Reading mutations in a nanobody against a colicin immunity protein

The target is a colicin immunity domain-containing protein from Actinomycetes: MAGQLDSYVIVARALVESRMSAQEFETVFLSIFRGEGDMFSDAETRALHSLFLDVDSYCSNPDLRDTGDLDDDGLIESARKFLDAVHS

The starting binder is a nanobody, numbered sequentially along its chain: QVQLQESGGGLVQAGGSLRLSCAASGNIVSRHGTGWYRQAPGKEREFVAAILRSGFTLYADSVKGRFTISRDNAKNTVYLQMNSLKPEDTAVYYCASKNRTYWGQGTQVTVSS

Folding the sequences together gives this model.
Amino acid sequence: MAGQLDSYVIVARALVESRMSAQEFETVFLSIFRGEGDMFSDAETRALHSLFLDVDSYCSNPDLRDTGDLDDDGLIESARKFLDAVHS
Amino acid sequence: QVQLQESGGGLVQAGGSLRLSCAASGNIVSRHGTGWYRQAPGKEREFVAAILRSGFTLYADSVKGRFTISRDNAKNTVYLQMNSLKPEDTAVYYCASKNRTYWGQGTQVTVSS
């Protein structure tokens, strides 16, 4: 809802906890993207940007995946790394 | 095969401007996100800016407001316009595509005081 860090955390947690599929996560996570991050710490901003870059390289269709594309498990792991980075 | 070649680096005084180019082979710029990273001597490579497949842009806090990333799909090229340059911006600048899967060889930017 809000463009604050909590919204990104909530959606990432839903993915990691299997309440959301990777494909649904891609859609929802990108829908809350507003270029926000100005009021986050440097570390939080870097973690969020890394997750956005990973989502940008995600491909849900295994027949279309190529070098450098993430699959569902890769995106889940990226979300887990994001959650770890912002909970420190 | 994906090939990326940076150009436009050089020596510039603080407060000046440079425009970096990342020319890509094939149609990489229209189909994948492309970003810029930089590495100063003795430091880790750090994220600078990216333009995502959708056209949305991301900027590191240290460059926001001074740098602008853009792309030209017809030329398969991504640009980094760097204004108000500071000595702290001195680094080798690398472009990368498909989330750090493909890298160019880098171009040196040196900002003197």
């Amino acid at each position: 809802m809000a463009g604050q860090l909590d919204s990104y955390v909530i959606v990432a947690r839903a993915l990691v906890e299997s309440r959301m599929s990777a494909q649904e996560f891609e859609t929802v996570f990108l829908s809350i993207f507003r270029g926000e991050g100005d009021m986050f710490s440097d570390a939080e901003t870097r973690a969020l940007h890394s997750l956005f870059l990973d989502v940008d390289s995600y491909c849900s269709n295994p027949d279309l995946r190529d070098t450098g594309d993430l699959d569902d498990d890769g995106l889940i792991e990226s979300a887990r790394k994001f959650l770890d980075a912002v909970h420190s | 095969q994906v090939q990326l070649q940076e150009s436009g680096g050089g020596l510039v005084q603080a407060g000046g401007s440079l425009r970096l180019s990342c020319a890509a082979s094939g149609n990489i710029v229209s189909r994948h996100g492309t970003g810029w990273y930089r590495q100063a001597p003795g430091k880790e490579r750090e994220f600078v800016a990216a333009i995502l497949r959708s056209g949305f842009t991301l900027y590191a806090d240290s460059v926001k407001g001074r740098f602008t990333i853009s792309r030209d799909n017809a030329k398969n090229t991504v640009y980094l316009q760097m204004n108000s340059l500071k000595p702290e911006d001195t680094a080798v600048y690398y472009c990368a595509s498909k989330n750090r899967t493909y890298w160019g060889q880098g171009t040196q930017v040196t900002v003197s005081s």

All structures and binding outcomes here are computer predictions, not measurements.

The first mutant carries p.Thr57Leu in the binder's CDR2, where the threonine only grazes target Phe33. Is its predicted binding better, worse or tied with the starting design, our running best? Tied, so the mutation is dropped. Leucine also just grazes Phe33, although binder Leu52 now meets target Phe52 and binder Phe56 meets target Leu30.

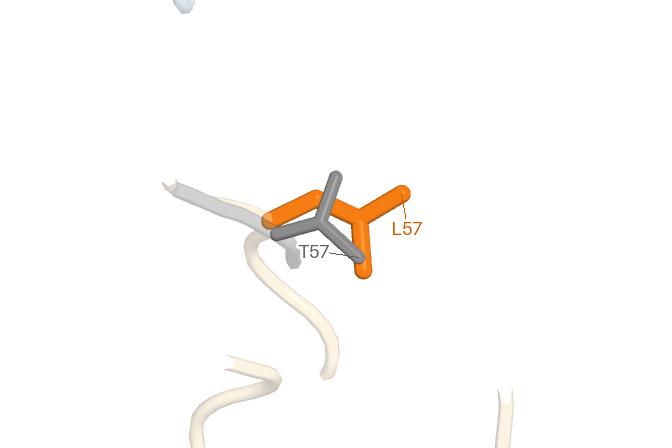
Close-up of p.Thr57Leu, with no target residue near enough to draw; in the close-ups, old side chains are gray, new ones orange and target residues blue. Throughout, dashed lines are the polar contacts of just the one model drawn; only those that persist from model to model count as bonds in the text.

In CDR2, p.Arg53Ser replaces an arginine that forms salt bridges with target Glu26 and Asp56 and also hydrogen-bonds to Asp56. Does predicted binding improve on the running best? No, it declines. Serine still hydrogen-bonds to Asp56, but the salt bridges disappear, suggesting that this acidic patch calls for a long, positive side chain.

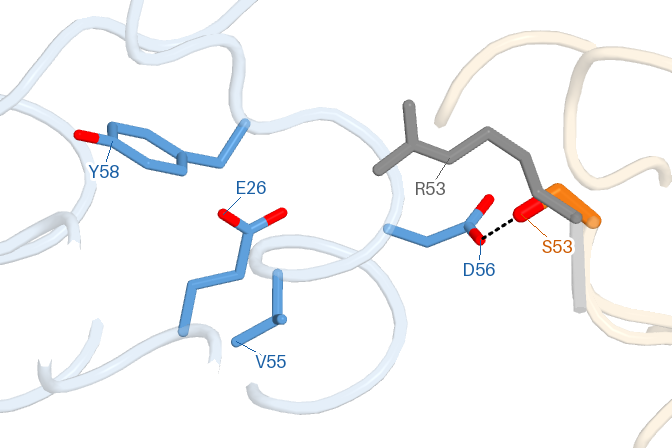
p.Arg53Ser with target Glu26, Val55, Asp56 and Tyr58.

In CDR3, p.Thr101Ser alters a residue resting against target Thr67 and Gly68. Is this mutant predicted to bind more tightly? No, far more weakly, and no reliable bound arrangement emerges. Serine keeps the hydroxyl but lacks the methyl group, which may help seat threonine against this target loop.

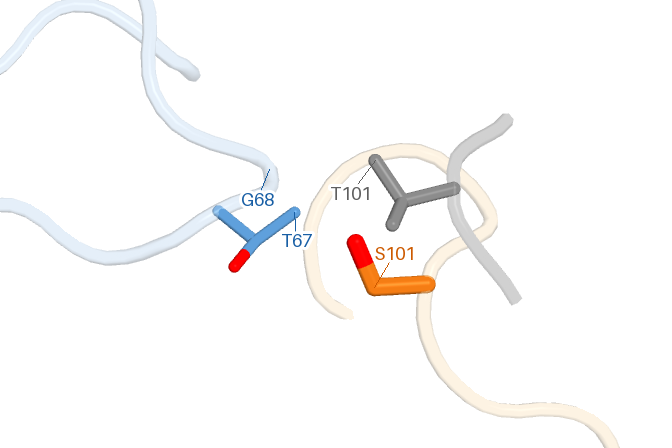
p.Thr101Ser with target Thr67 and Gly68.

Is p.Thr57Asp, which puts a negative charge at the binder's light contact with target Phe33, expected to enhance or reduce affinity? Neither. Aspartate finds no lasting partner, while binder Arg53 adds a hydrogen bond to the backbone of target Tyr58 and binder Phe56 reaches target Leu30. The charge probably sits too far out to matter.

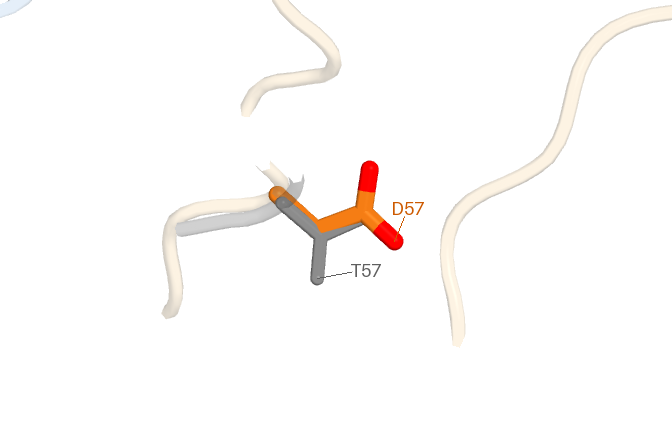
p.Thr57Asp, with no target residue near enough to draw.

The mutant p.Leu52Val + p.Lys98Arg changes both CDR2 and CDR3. Binder Leu52 lies against target Asp56, while Lys98 touches target Thr67 and Gly68, hydrogen-bonds to the Thr67 backbone and forms a salt bridge with Asp69. Is the prediction better, worse or a tie? Much worse, with no trustworthy complex. Valine may be too short or arginine too bulky, but the pair does not tell us which mutation is responsible.

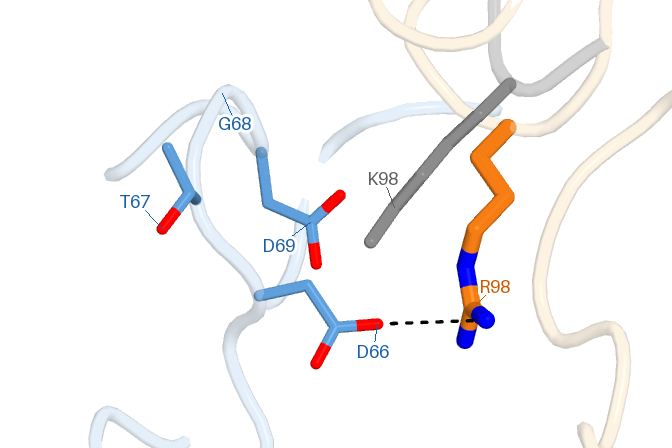
The p.Lys98Arg mutation with target Asp66, Thr67, Gly68 and Asp69.

With p.Arg53Gly, the binder gives up the side chain that pairs with target Glu26 and Asp56. Has predicted binding improved? No, it has fallen sharply, and the binder cannot be placed with confidence. Glycine lacks both arginine's charge and serine's hydroxyl, and it may loosen the loop, which could explain why it fares worse than serine.

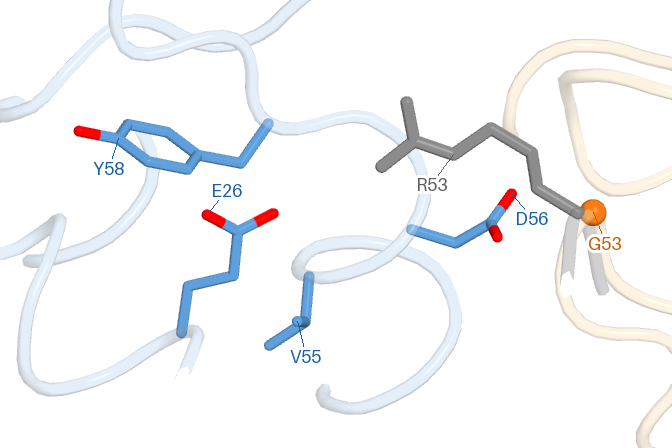
p.Arg53Gly with target Glu26, Val55, Asp56 and Tyr58.

Does p.Thr57Ser, trimming the binder threonine that brushes target Phe33, give a tighter modelled complex than the running best? No, binding is essentially unchanged. Serine makes no persistent contact. With leucine, aspartate and serine all tying, position 57 appears to contribute little by itself.

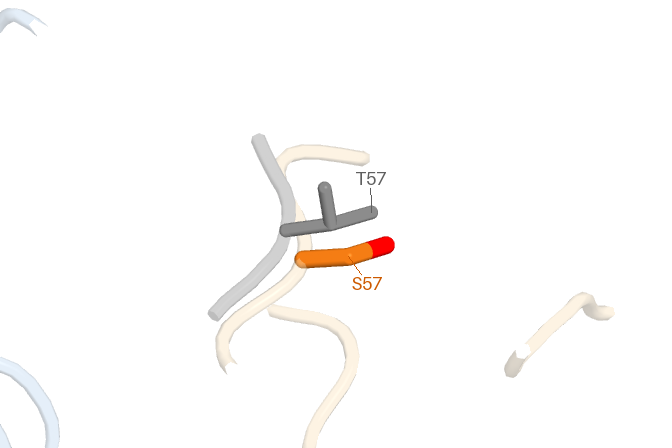
p.Thr57Ser, with no target residue near enough to draw.

The CDR2 mutation p.Leu58Ser replaces a leucine nestled among target Phe33, His49 and Leu53. Should we expect affinity to rise or fall? It is expected to fall steeply, and no dependable binding position is found. A small polar side chain probably leaves this largely hydrophobic patch poorly covered.

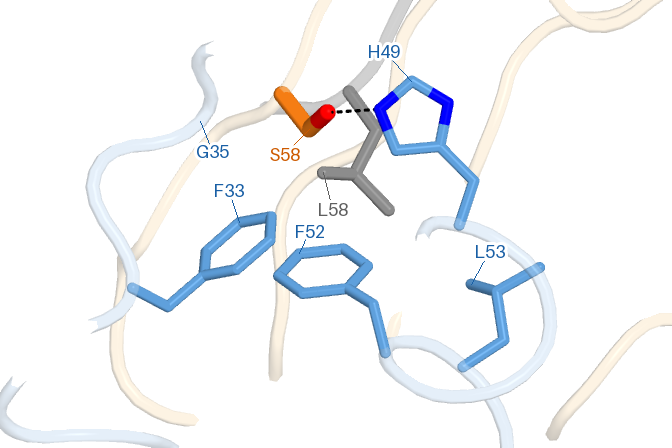
p.Leu58Ser with target Phe33, Gly35, His49, Phe52 and Leu53.

In CDR3, p.Tyr102Ser removes a ring that only skims target Thr67. How would you tag its predicted binding: better, worse or tie? Tie. Serine makes no stable contact, and the ring seems dispensable. Elsewhere, gains may offset losses: binder His32 picks up a hydrogen bond to target Asp66, for example, while binder Gly33 and Lys98 lose theirs to target Asp56 and Thr67.

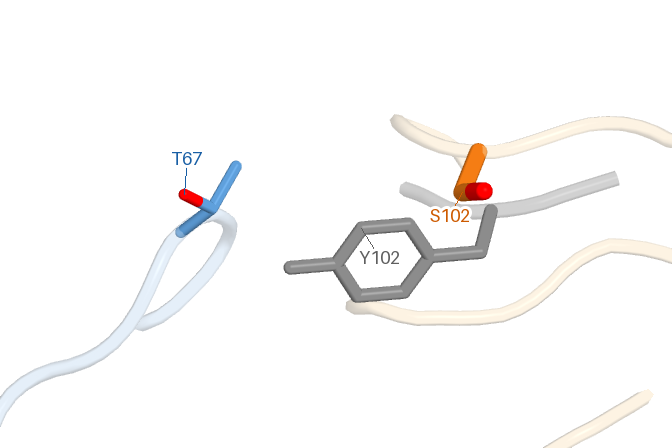
p.Tyr102Ser with target Thr67.

With p.Leu52Lys, a positive charge replaces the binder leucine lying against target Asp56. Is binding predicted to improve? No, it declines severely, leaving no credible bound structure. A nearby acid does not guarantee a useful salt bridge. Target Phe52 and Leu53 are also close, so the charge may land in surroundings too hydrophobic for it.

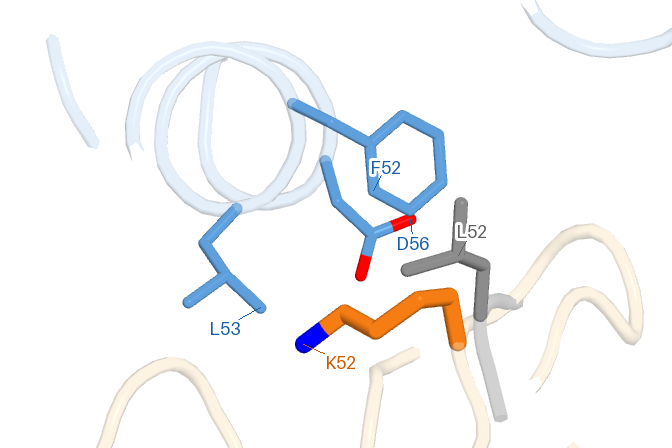
p.Leu52Lys with target Phe52, Leu53 and Asp56.

The mutant p.Ser54Thr + p.Thr57Leu changes CDR2 at Ser54, which has no regular target contact, and at Thr57, which grazes target Phe33. Is it predicted to bind more tightly? Yes, and it becomes the running best, with both mutations carried forward. Thr54 lightly touches target Leu30 and Asp56, and Leu57 still grazes Phe33. Binder Leu52 gains target Phe52 and binder Phe56 gains target Leu30 and Phe52, while binder Leu58 loses Phe33. Since Leu57 alone tied, Thr54 seems to make the difference, perhaps by settling the loop, though it may need Leu57 to do so.

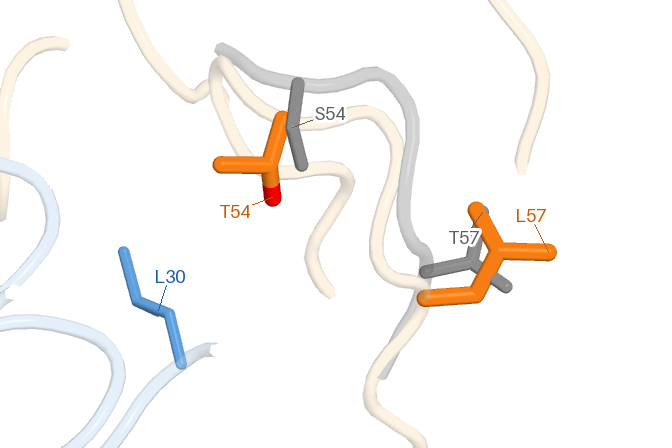
p.Ser54Thr + p.Thr57Leu with target Leu30.

In this new running best, p.Leu52Ser replaces a binder leucine that touches target Phe52 and Asp56. Is it expected to enhance or reduce affinity? To reduce it. Serine keeps the contact with Phe52 but not Asp56, and binder Gly33 loses its backbone hydrogen bond to Asp56. Binder Phe56 also shifts from target Leu30 toward Arg34 and Gly35. Leucine's nonpolar bulk probably helps hold this region in place.

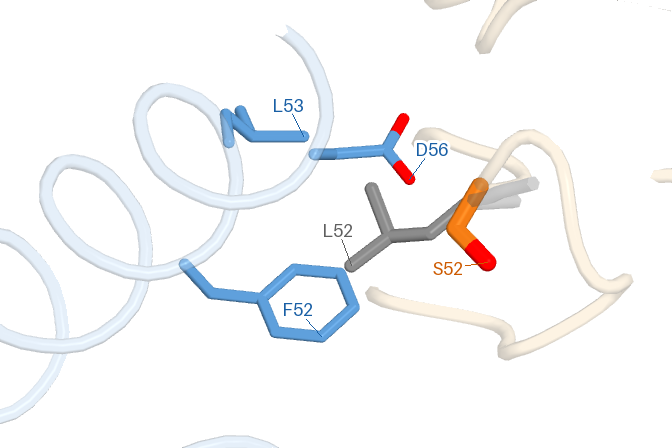
p.Leu52Ser with target Phe52, Leu53 and Asp56.

In CDR2, p.Phe56Ile replaces a ring that lies against target Leu30, Phe33 and Phe52. Is predicted binding better, worse or tied? Better, so Ile56 is carried forward in a new running best. Isoleucine retains only Phe33. Binder Leu58 also loses target Leu53, and binder Asn99 loses hydrogen bonds to target Leu53 and Ser57. These contacts do not explain the gain, though a compact, branched side chain may fit more comfortably.

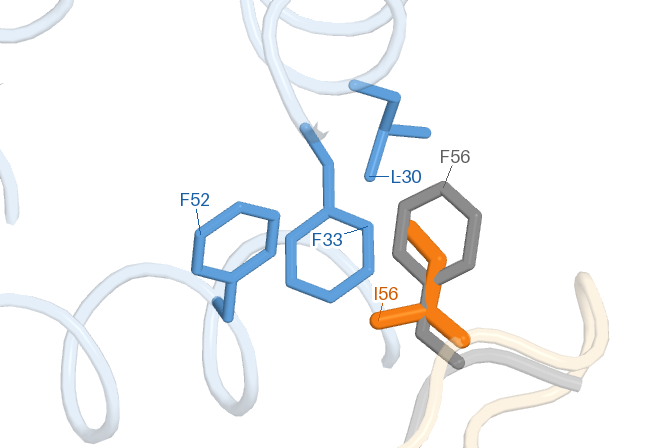
p.Phe56Ile with target Leu30, Phe33 and Phe52.

The mutant p.Lys98Tyr + p.Asn99Arg changes neighbours in CDR3. Lys98 hydrogen-bonds to the backbone of target Thr67 and pairs with Asp69, while Asn99 touches target Leu53 and hydrogen-bonds to Asp54. Does predicted binding improve on the running best? No, it declines greatly. Tyr98 only brushes target Asp66 and Gly68. Arg99 reaches target Ser57 and Leu70 and forms a salt bridge with Asp54, but binder Arg100 loses its own bridge to that residue. Trading one Asp54 partner for another while giving up Asp69 looks costly, although neither mutation can be blamed alone.

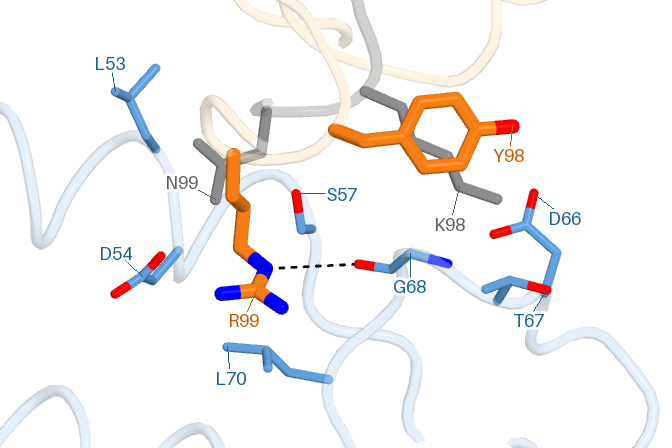
p.Lys98Tyr + p.Asn99Arg with target Leu53, Asp54, Ser57, Asp66, Thr67, Gly68 and Leu70.

Does p.Thr101Lys, lengthening the binder residue that sits against target Thr67 and Gly68, tighten the modelled binding? No, binding is weaker. Lysine touches Thr67 and hydrogen-bonds to its backbone, but it loses Gly68, and binder Lys98 no longer rests against Thr67. The new hydrogen bond apparently cannot replace threonine's close fit.

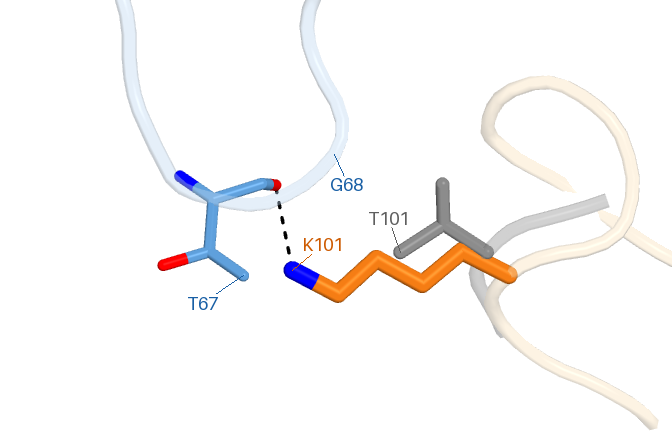
p.Thr101Lys with target Thr67 and Gly68.

Is p.Ile56Gly, removing the binder side chain that leans on target Phe33, expected to enhance or reduce affinity? To reduce it, by a wide margin. Glycine hardly reaches Phe33, and binder Arg100 loses its salt bridge with target Asp54, despite new contacts from binder Arg53 and Leu58. Position 56 can shrink from phenylalanine to isoleucine, but it seems to need some hydrophobic bulk.

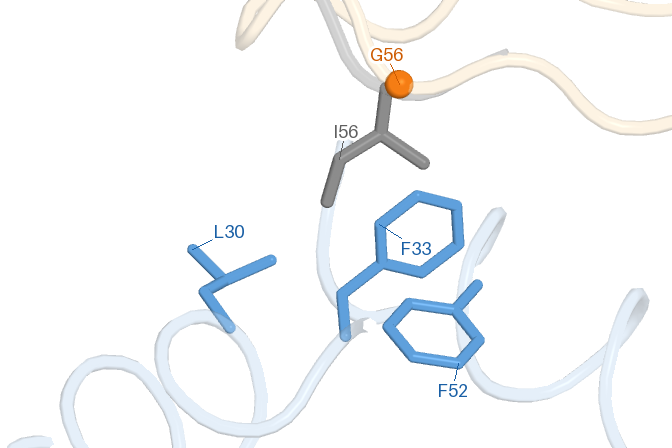
p.Ile56Gly with target Leu30, Phe33 and Phe52.

With p.Thr101Arg, a large positive side chain replaces the binder threonine beside target Thr67 and Gly68. Is the predicted result better, worse or a tie? Far worse. Arginine only skims Gly68, and binder Lys98 again stops resting against Thr67. Taken with serine and lysine, this suggests that the site favors threonine's particular size and shape.

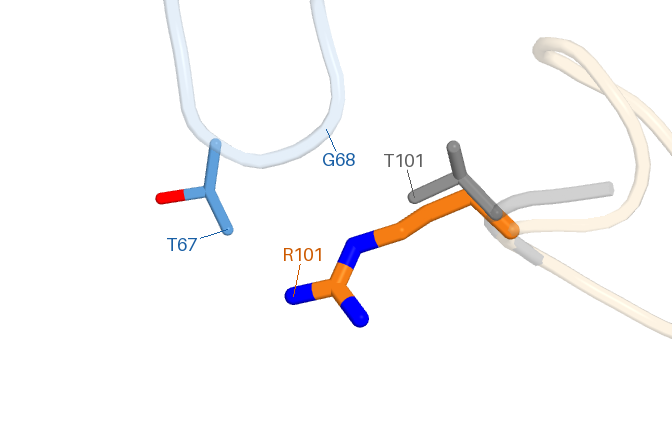
p.Thr101Arg with target Thr67 and Gly68.

The best design overall carries p.Ser54Thr + p.Phe56Ile + p.Thr57Leu. It is predicted to bind far better than the starting design, and its interface is modelled with confidence.

Its sequence is: QVQLQESGGGLVQAGGSLRLSCAASGNIVSRHGTGWYRQAPGKEREFVAAILRTGILLYADSVKGRFTISRDNAKNTVYLQMNSLKPEDTAVYYCASKNRTYWGQGTQVTVSS

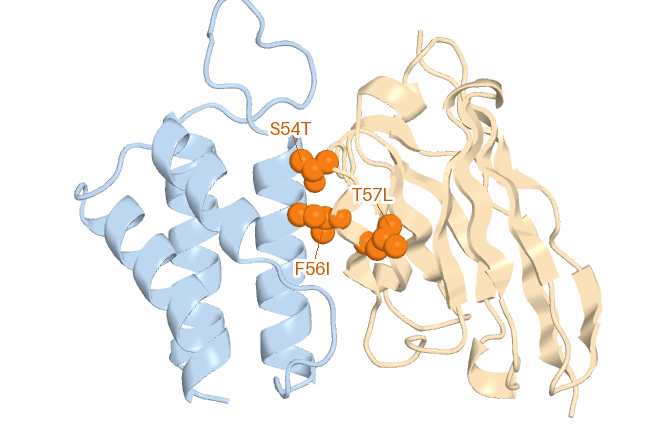
The whole final complex, with the target pale blue, the binder pale orange and the side chains that differ from the start as orange spheres.

What does this target want from a binder? The predictions favor positive side chains aimed at its acidic residues. Binder Arg53 pairs with target Glu26 and Asp56, and both replacements for it fare worse. Binder Lys98 pairs with target Asp69, while Asn99 and Arg100 engage target Asp54; their individual importance is less certain, because positions 98 and 99 change only in double mutants and position 100 is never varied. Also untested are the framework contacts, including binder Phe47 with target His49 and Leu53, and binder Lys64 with target Glu36.

Over the target's hydrophobic patch, the predictions favor medium-sized nonpolar side chains: binder Leu52 against target Phe52 and Asp56, Ile56 against target Phe33, and Leu58 against target His49 and Phe52. They also favor threonine at binder position 101, against target Thr67 and Gly68, and at position 54, at least alongside Leu57. Binder positions 57 and 102 appear tolerant. The changes to avoid, by these predictions, are shrinking binder positions 52, 53, 56 or 58 to serine or glycine where tried, and placing long positive side chains at positions 52 or 101, however acidic the nearby target surface looks.